The target is a hemerythrin-like domain-containing protein from Desulfovibrionaceae.

Target sequence: MNRIEWHDGLNLGIKEIDEQHKALIGMVNDVLAAFEKGGEVSAIDDLLRKLKEYAVTHFNAEEAYMGKIEYPQFSEHRQQHAALKNSVKSLQAARFHQEQVTAQEIKDLLTKWLVEHILRYDYKIVEFVK

Starting minibinder: SEEEDAGLSPEERELRRRKERVRRRRIRRGRRKLDANEAAIDRLRRQGMPPAEVEQEDSRRAAALNQELLRFLERLRAADPREVEAMERELAQ

Predicted complex (target, then binder):
């Protein structure tokens, strides 16, 4: 199964951010479904572009929240957002130049991209405000 | 606690709080495992593993750790008090 399952245990307790995390996982699943069905190259790339655009909106919302609470690790966290955006750009480039990218490889990359970020960086925000 | 106010008994509220503590502890442990994996991946790079192979190995290891966490979280959601106690003992090991 090439889907990423959302689990409520990933919720931070920050309503807007939690809703955006769920939406991002949904968009990742849209990419995976399109790739698995052998969708048109332009349609898959449009989904990747929309995913990246929403991720930017989401990271901006997280950064605004971190600024509001004066989160001491703001700079480090923002660097991770930049790295994640670059990962999506790299995936787009790999698709343009390489046909050997499999649905499983995309799933593994996007799972690491989103879930690891929540676990390693977003949860630290919750620990600070506690 | 009455923050939920969904008619939960004192015992049900305590179970929820207990589950929240278990969840936080497991996530912290998972975060440490991801950090250790990063160090292991850095060693593979220094030993000369091809960059594409390093990236694939990194992604595979991270995905496996994330799946372990998700299975634990689902087990915890469904857990009764006896299961939660067992999970607490597992994390204490």
């Amino acid at each position: 199964m090439n889907r990423i399952e959302w689990h409520d245990g990933l919720n931070l307790g920050i309503k807007e951010i939690d809703e955006q995390h769920k939406a991002l996982i949904g968009m990742v699943n849209d990419v995976l479904a399109a790739f698995e069905k052998g969708g048109e190259v332009s349609a898959i790339d449009d989904l990747l572009r929309k995913l990246k655009e929403y991720a930017v909106t989401h990271f901006n919302a997280e950064e605004a929240y971190m600024g509001k609470i004066e989160y001491p690790q703001f700079s480090e966290h923002r660097q991770q957002h930049a790295a994640l955006k670059n990962s999506v750009k790299s995936l787009q480039a790999a698709r343009f130049h390489q046909e050997q990218v499999t649905a499983q490889e995309i799933k593994d990359l996007l799972t690491k991209w989103l879930v690891e970020h929540i676990l390693r960086y977003d949860y630290k925000i919750v620990e600070f405000v506690k | 606690s009455e923050e939920e106010d969904a008619g939960l008994s004192p015992e049900e509220r305590e179970l929820r709080r207990r589950k929240e503590r278990v969840r936080r502890r497991r996530i912290r442990r998972g975060r440490r495992k991801l950090d250790a994996n990063e160090a292991a991946i850095d060693r593979l790079r220094r030993q000369g593993m091809p960059p594409a192979e390093v990236e694939q190995e990194d992604s595979r290891r991270a995905a496996a750790l994330n799946q372990e966490l998700l299975r634990f979280l689902e087990r915890l959601r469904a857990a009764d008090p006896r299961e939660v106690e067992a999970m607490e003992r597992e994390l204490a090991q």

Every structure and binding outcome here is a computed prediction, and none has been measured.

What happens to affinity when L73F is introduced into the binder? Predicted affinity rises sharply. Leu73, in the binder's second helix, rests against the target's His7 and Gly9 and makes a backbone hydrogen bond with His7. Phe73 gives up that bond but also reaches Asp8, so a broad ring may cover this target loop better. Other contacts shift too, with binder Ile27 now meeting target Gly9. This design becomes the template for further mutations.

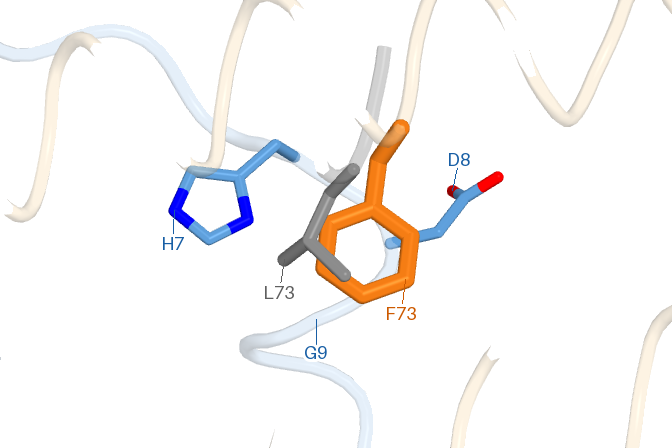
L73F, with the old side chain in gray, the new one in orange, and target His7, Asp8 and Gly9 in blue. These views use one predicted model apiece and draw its polar contacts as dashes; the text goes by what most predictions agree on, which may be fewer bonds.

Does R23E make the binder hold the target better? No, it is predicted to bind worse. Arg23, in the first helix, hydrogen-bonds to the target's Tyr123 and to the backbone of Asp8 and Asn11. Glutamate only grazes Asp8, probably because it is shorter and cannot donate hydrogen bonds as arginine does. The template keeps Arg23.

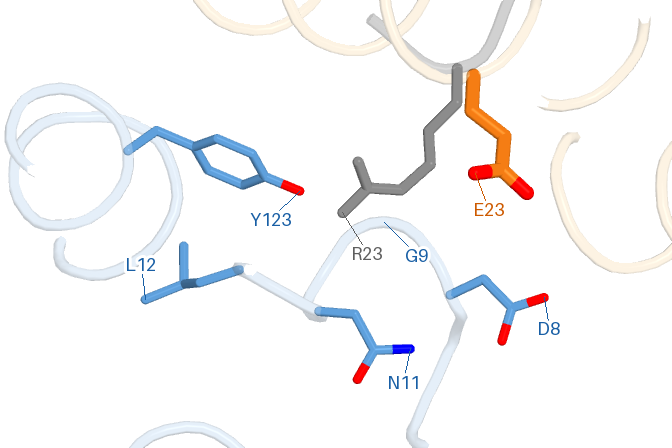
R23E beside target Asp8, Gly9, Asn11 and Tyr123.

Is binding gained or reduced with L34V? Neither; the prediction is about the same. Leu34, in the first helix, lies against target Glu116, Leu119 and Arg120. Valine keeps those neighbors and the backbone hydrogen bond with Arg120, so a smaller hydrophobic side chain seems sufficient. Leu34 stays in the template.

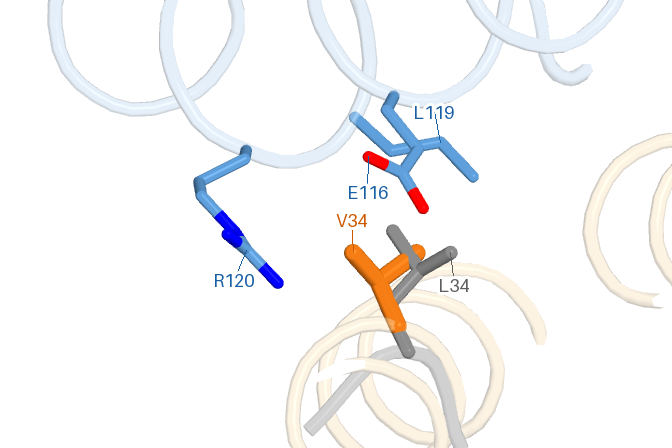
L34V with target Glu116, Leu119 and Arg120.

How does affinity respond to L34R? It falls in the prediction. Arginine forms a salt bridge with target Glu116 but loses leucine's contacts with Arg120, while binder Ile27 and Arg31 stop packing against target Leu119. Since valine is tolerated, the likely problem is a long, charged side chain disturbing the local packing. The mutation is dropped.

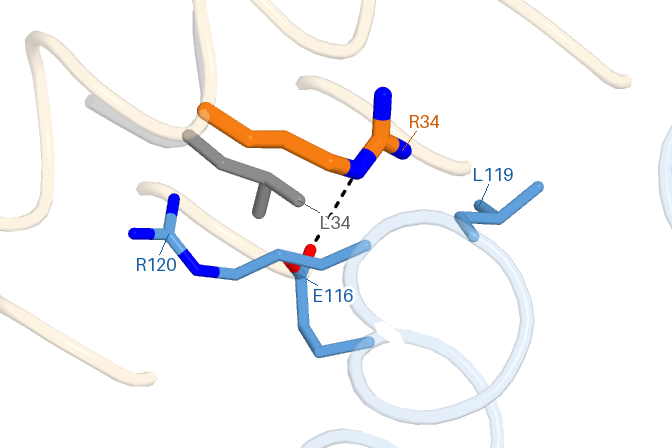
L34R among target Glu116, Leu119 and Arg120.

Does R24I improve binding? No, modelled binding is weaker. Arg24, in the first helix, sits near the target's Lys130, an apparently awkward pairing of positive charges. Isoleucine removes that pairing and just brushes target Tyr123. The contacts do not explain the loss, and the template retains Arg24.

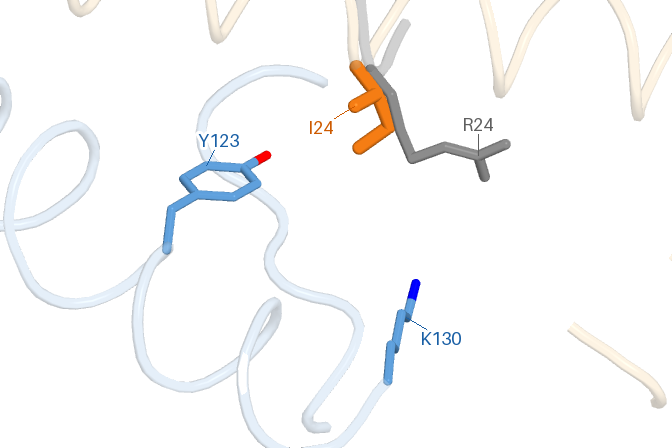
R24I near target Tyr123 and Lys130.

Is binding strengthened or weakened by R77Y? Greatly weakened, the prediction says. Arg77, in the second helix, forms a salt bridge with target Asp8. Tyrosine finds no lasting partner, and binder Phe73 loses touch with Asp8 as well. That acidic loop residue appears to want a positive charge opposite it, and Arg77 stays.

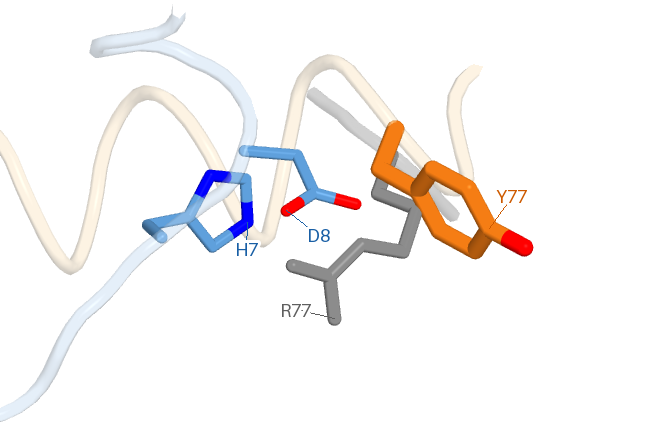
R77Y beside target His7 and Asp8.

What does I27A do to affinity? Predicted affinity drops steeply. From the first helix, Ile27 spans Gly9 in the target's loop and Leu119 and Tyr123 on its helical surface. Alanine only skims Gly9 and Tyr123, and its lone methyl group probably leaves a gap in the hydrophobic packing. The template is unchanged.

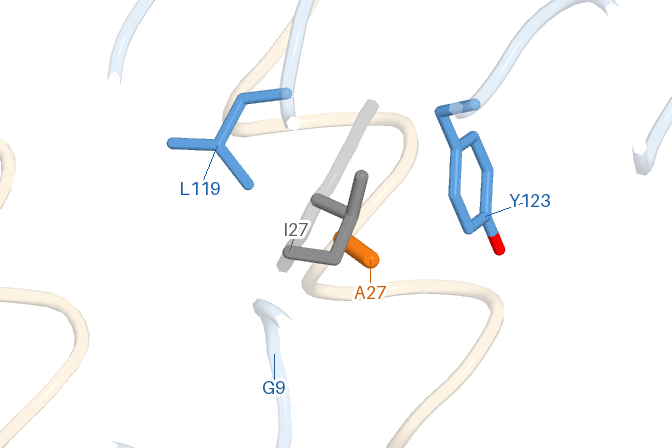
I27A with target Gly9, Leu119 and Tyr123.

Does the binder do better with R23S? No, computed binding goes down. Serine makes no stable contact with the target, so Arg23's hydrogen bonds to the loop backbone and Tyr123 disappear. Binder Leu69 also comes off target Leu119. Because serine is neutral, the earlier loss with glutamate probably reflects more than charge reversal, with reach mattering too. Arg23 remains.

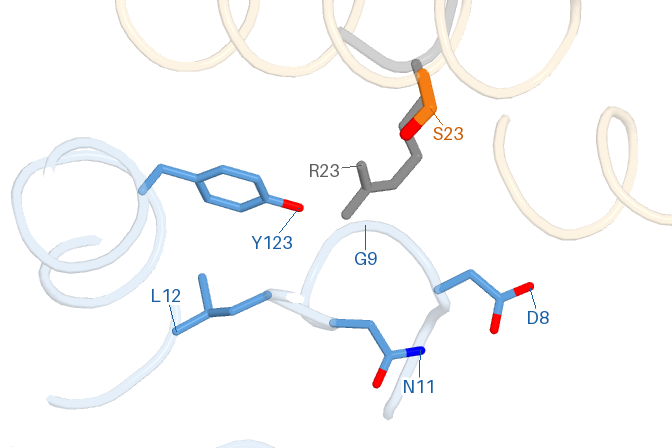
R23S near target Asp8, Gly9, Asn11 and Tyr123.

Is binding gained or reduced with N66W? Gained, according to the prediction. Asn66, in the second helix, hydrogen-bonds to target His7 and touches Thr111 and Val115. Tryptophan keeps the latter pair and extends to Ile4, Trp6, Leu10, Leu114 and Ile118, trading the His7 bond for one to the backbone of Glu5. Its large ring seems to fill a hydrophobic pocket between the target's loop and helix while still offering a hydrogen bond donor. The template now carries L73F and N66W.

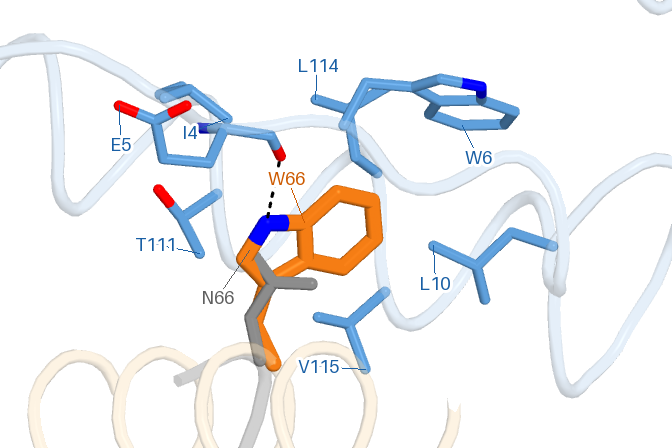
N66W with target Ile4, Glu5, Trp6, Leu10, Thr111, Leu114 and Val115.

What happens to affinity with E74L? It is predicted to fall a long way. Glu74, in the second helix, holds target His7 through hydrogen bonds. Leucine instead leans on His7, Gly9 and Leu10, and the binder docks differently. The polar link may help set the binder's orientation, a job that added hydrophobic contact does not replace. Glu74 is kept.

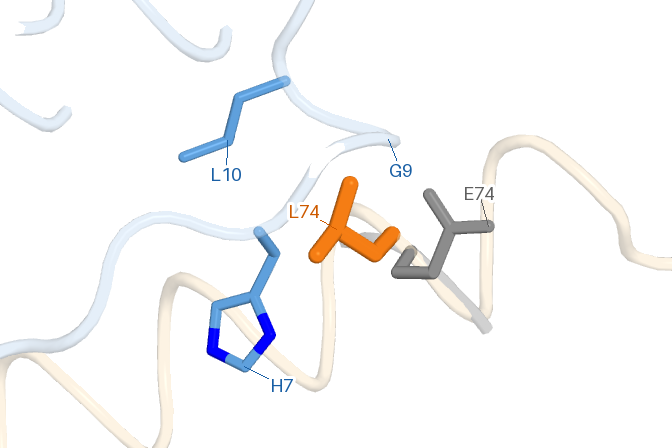
E74L, with the old binder laid onto the new pose beside target His7, Gly9 and Leu10.

Does E38D tighten binding? No, predicted binding stays about the same. Glu38, in the first helix, forms a salt bridge with target Arg120, and the shorter aspartate still makes it. Asp38 also sits near the negative charge of target Glu116, and binder Asp58 loses its packing against target Lys112, at no evident net cost. The template keeps Glu38.

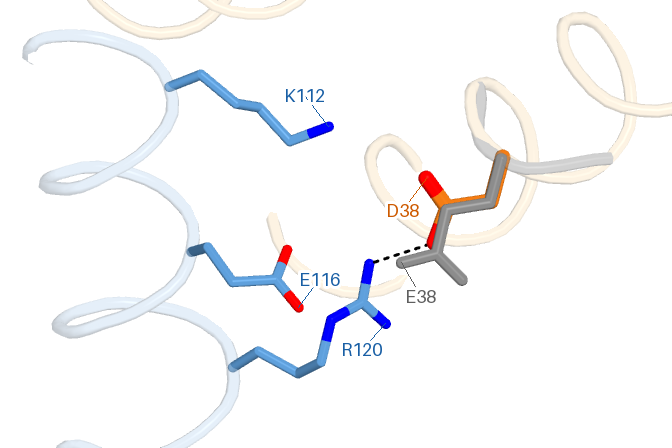
E38D with target Lys112, Glu116 and Arg120.

Does binding go up or down with R23Y? Down, in the model. In this template, Arg23 hydrogen-bonds to target Tyr123 and the backbone of Gly9 and Asn11. Tyrosine rests against His7 and Gly9 without those bonds, and binder Trp66 loses contact with target Trp6 and Ile118. Bulk apparently cannot stand in for arginine's hydrogen bonding, and the mutation is left behind.

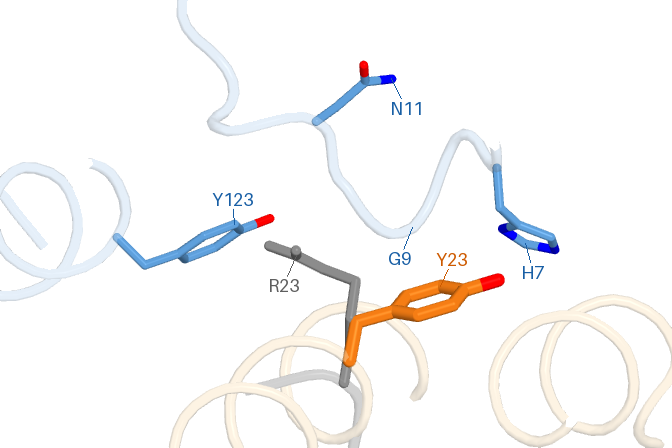
R23Y beside target His7, Gly9, Asn11 and Tyr123.

How does affinity change with M49K? Predicted affinity holds steady. Position 49 lies in a binder loop, where neither methionine nor lysine makes lasting contact with the target, which probably explains the indifference. Met49 stays.

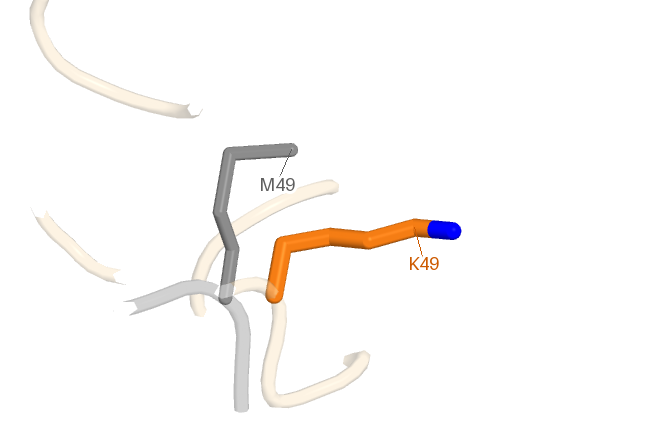
M49K, with no target residue close enough to be drawn.

Does L69F make for a stronger binder? No, it is expected to bind worse. Leucine and phenylalanine both touch target Leu119 from the second helix, but their neighbors rearrange. Binder Ile27 loses contact with Leu119, and binder Arg31 loses its hydrogen bond to that residue's backbone. Binder Trp66 exchanges target Ile118 for Ile25. The larger ring may crowd an already fitted patch, and the template retains Leu69.

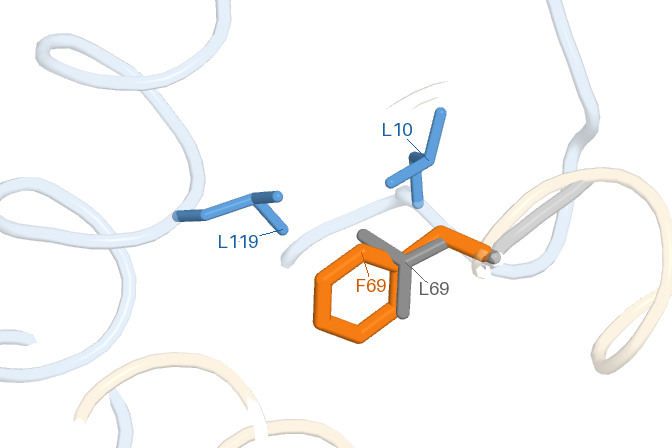
L69F near target Leu10 and Leu119.

Is binding gained or reduced with W66M? Reduced, by prediction. Methionine reaches only target Thr111 and Val115, giving up the rest of tryptophan's pocket and the bond to the Glu5 backbone. Binder Leu70 also loses target Trp6. With asparagine and methionine both behind tryptophan, this site seems to reward the ring's size and donor beyond simple hydrophobicity. Trp66 remains.

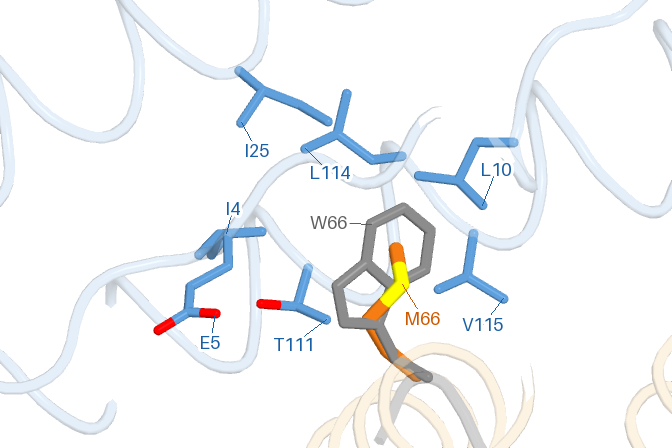
W66M with target Ile4, Glu5, Leu10, Ile25, Thr111, Leu114 and Val115.

What happens to affinity when E74Y is introduced? Computed affinity falls sharply. Tyrosine lies against target His7 and Gly9 but does not reproduce glutamate's hydrogen bonds to His7. The binder shifts, and its Arg31 no longer rests against target Arg120 and Lys124. As with leucine, losing the His7 link appears to unsettle the wider interface. The template keeps Glu74.

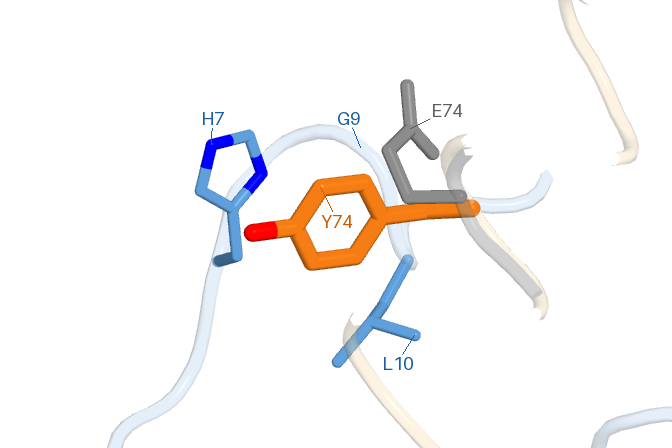
E74Y, with the old binder laid onto the new pose near target His7, Gly9 and Leu10.

The best design of the series carries L73F and N66W. It is predicted to bind far better than the start, and its interface is modelled with confidence.

Final sequence: SEEEDAGLSPEERELRRRKERVRRRRIRRGRRKLDANEAAIDRLRRQGMPPAEVEQEDSRRAAALWQELLRFFERLRAADPREVEAMERELAQ

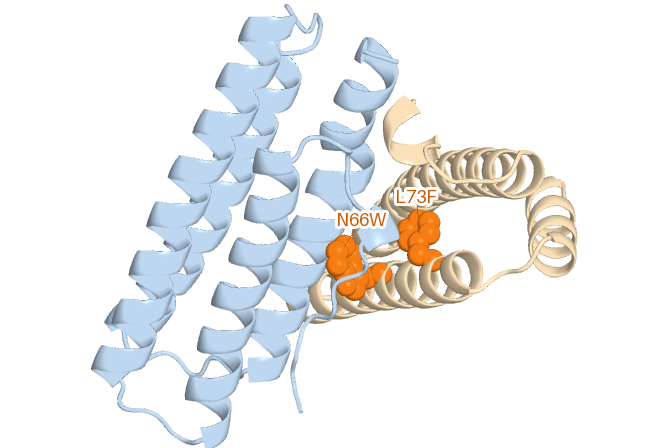
The whole final complex, with the target in pale blue, the binder in pale orange, and binder Trp66 and Phe73 as orange spheres.

The predictions favor a binder that grips both the target's N-terminal loop and the helical surface beside it. The hydrophobic center needs tryptophan at binder position 66 for the pocket between them, phenylalanine at 73 over His7 and Gly9, and isoleucine's bulk at 27 against Leu119 and Tyr123. Leucine suits position 69, and either leucine or valine serves at 34.

Around that center, the predictions favor specific polar partners: binder Arg23 for the target's loop backbone and Tyr123, Glu74 for His7, and Arg77, which pairs with target Asp8 in the template where it is tested. Either acidic side chain at 38 can meet target Arg120. Arginine also beats isoleucine at 24, for unclear reasons.

The changes to avoid, by these predictions, are trading those polar links for hydrophobic contact, shortening the side chain at 23, shrinking 27 or 66, putting arginine at 34, and enlarging 69 to phenylalanine.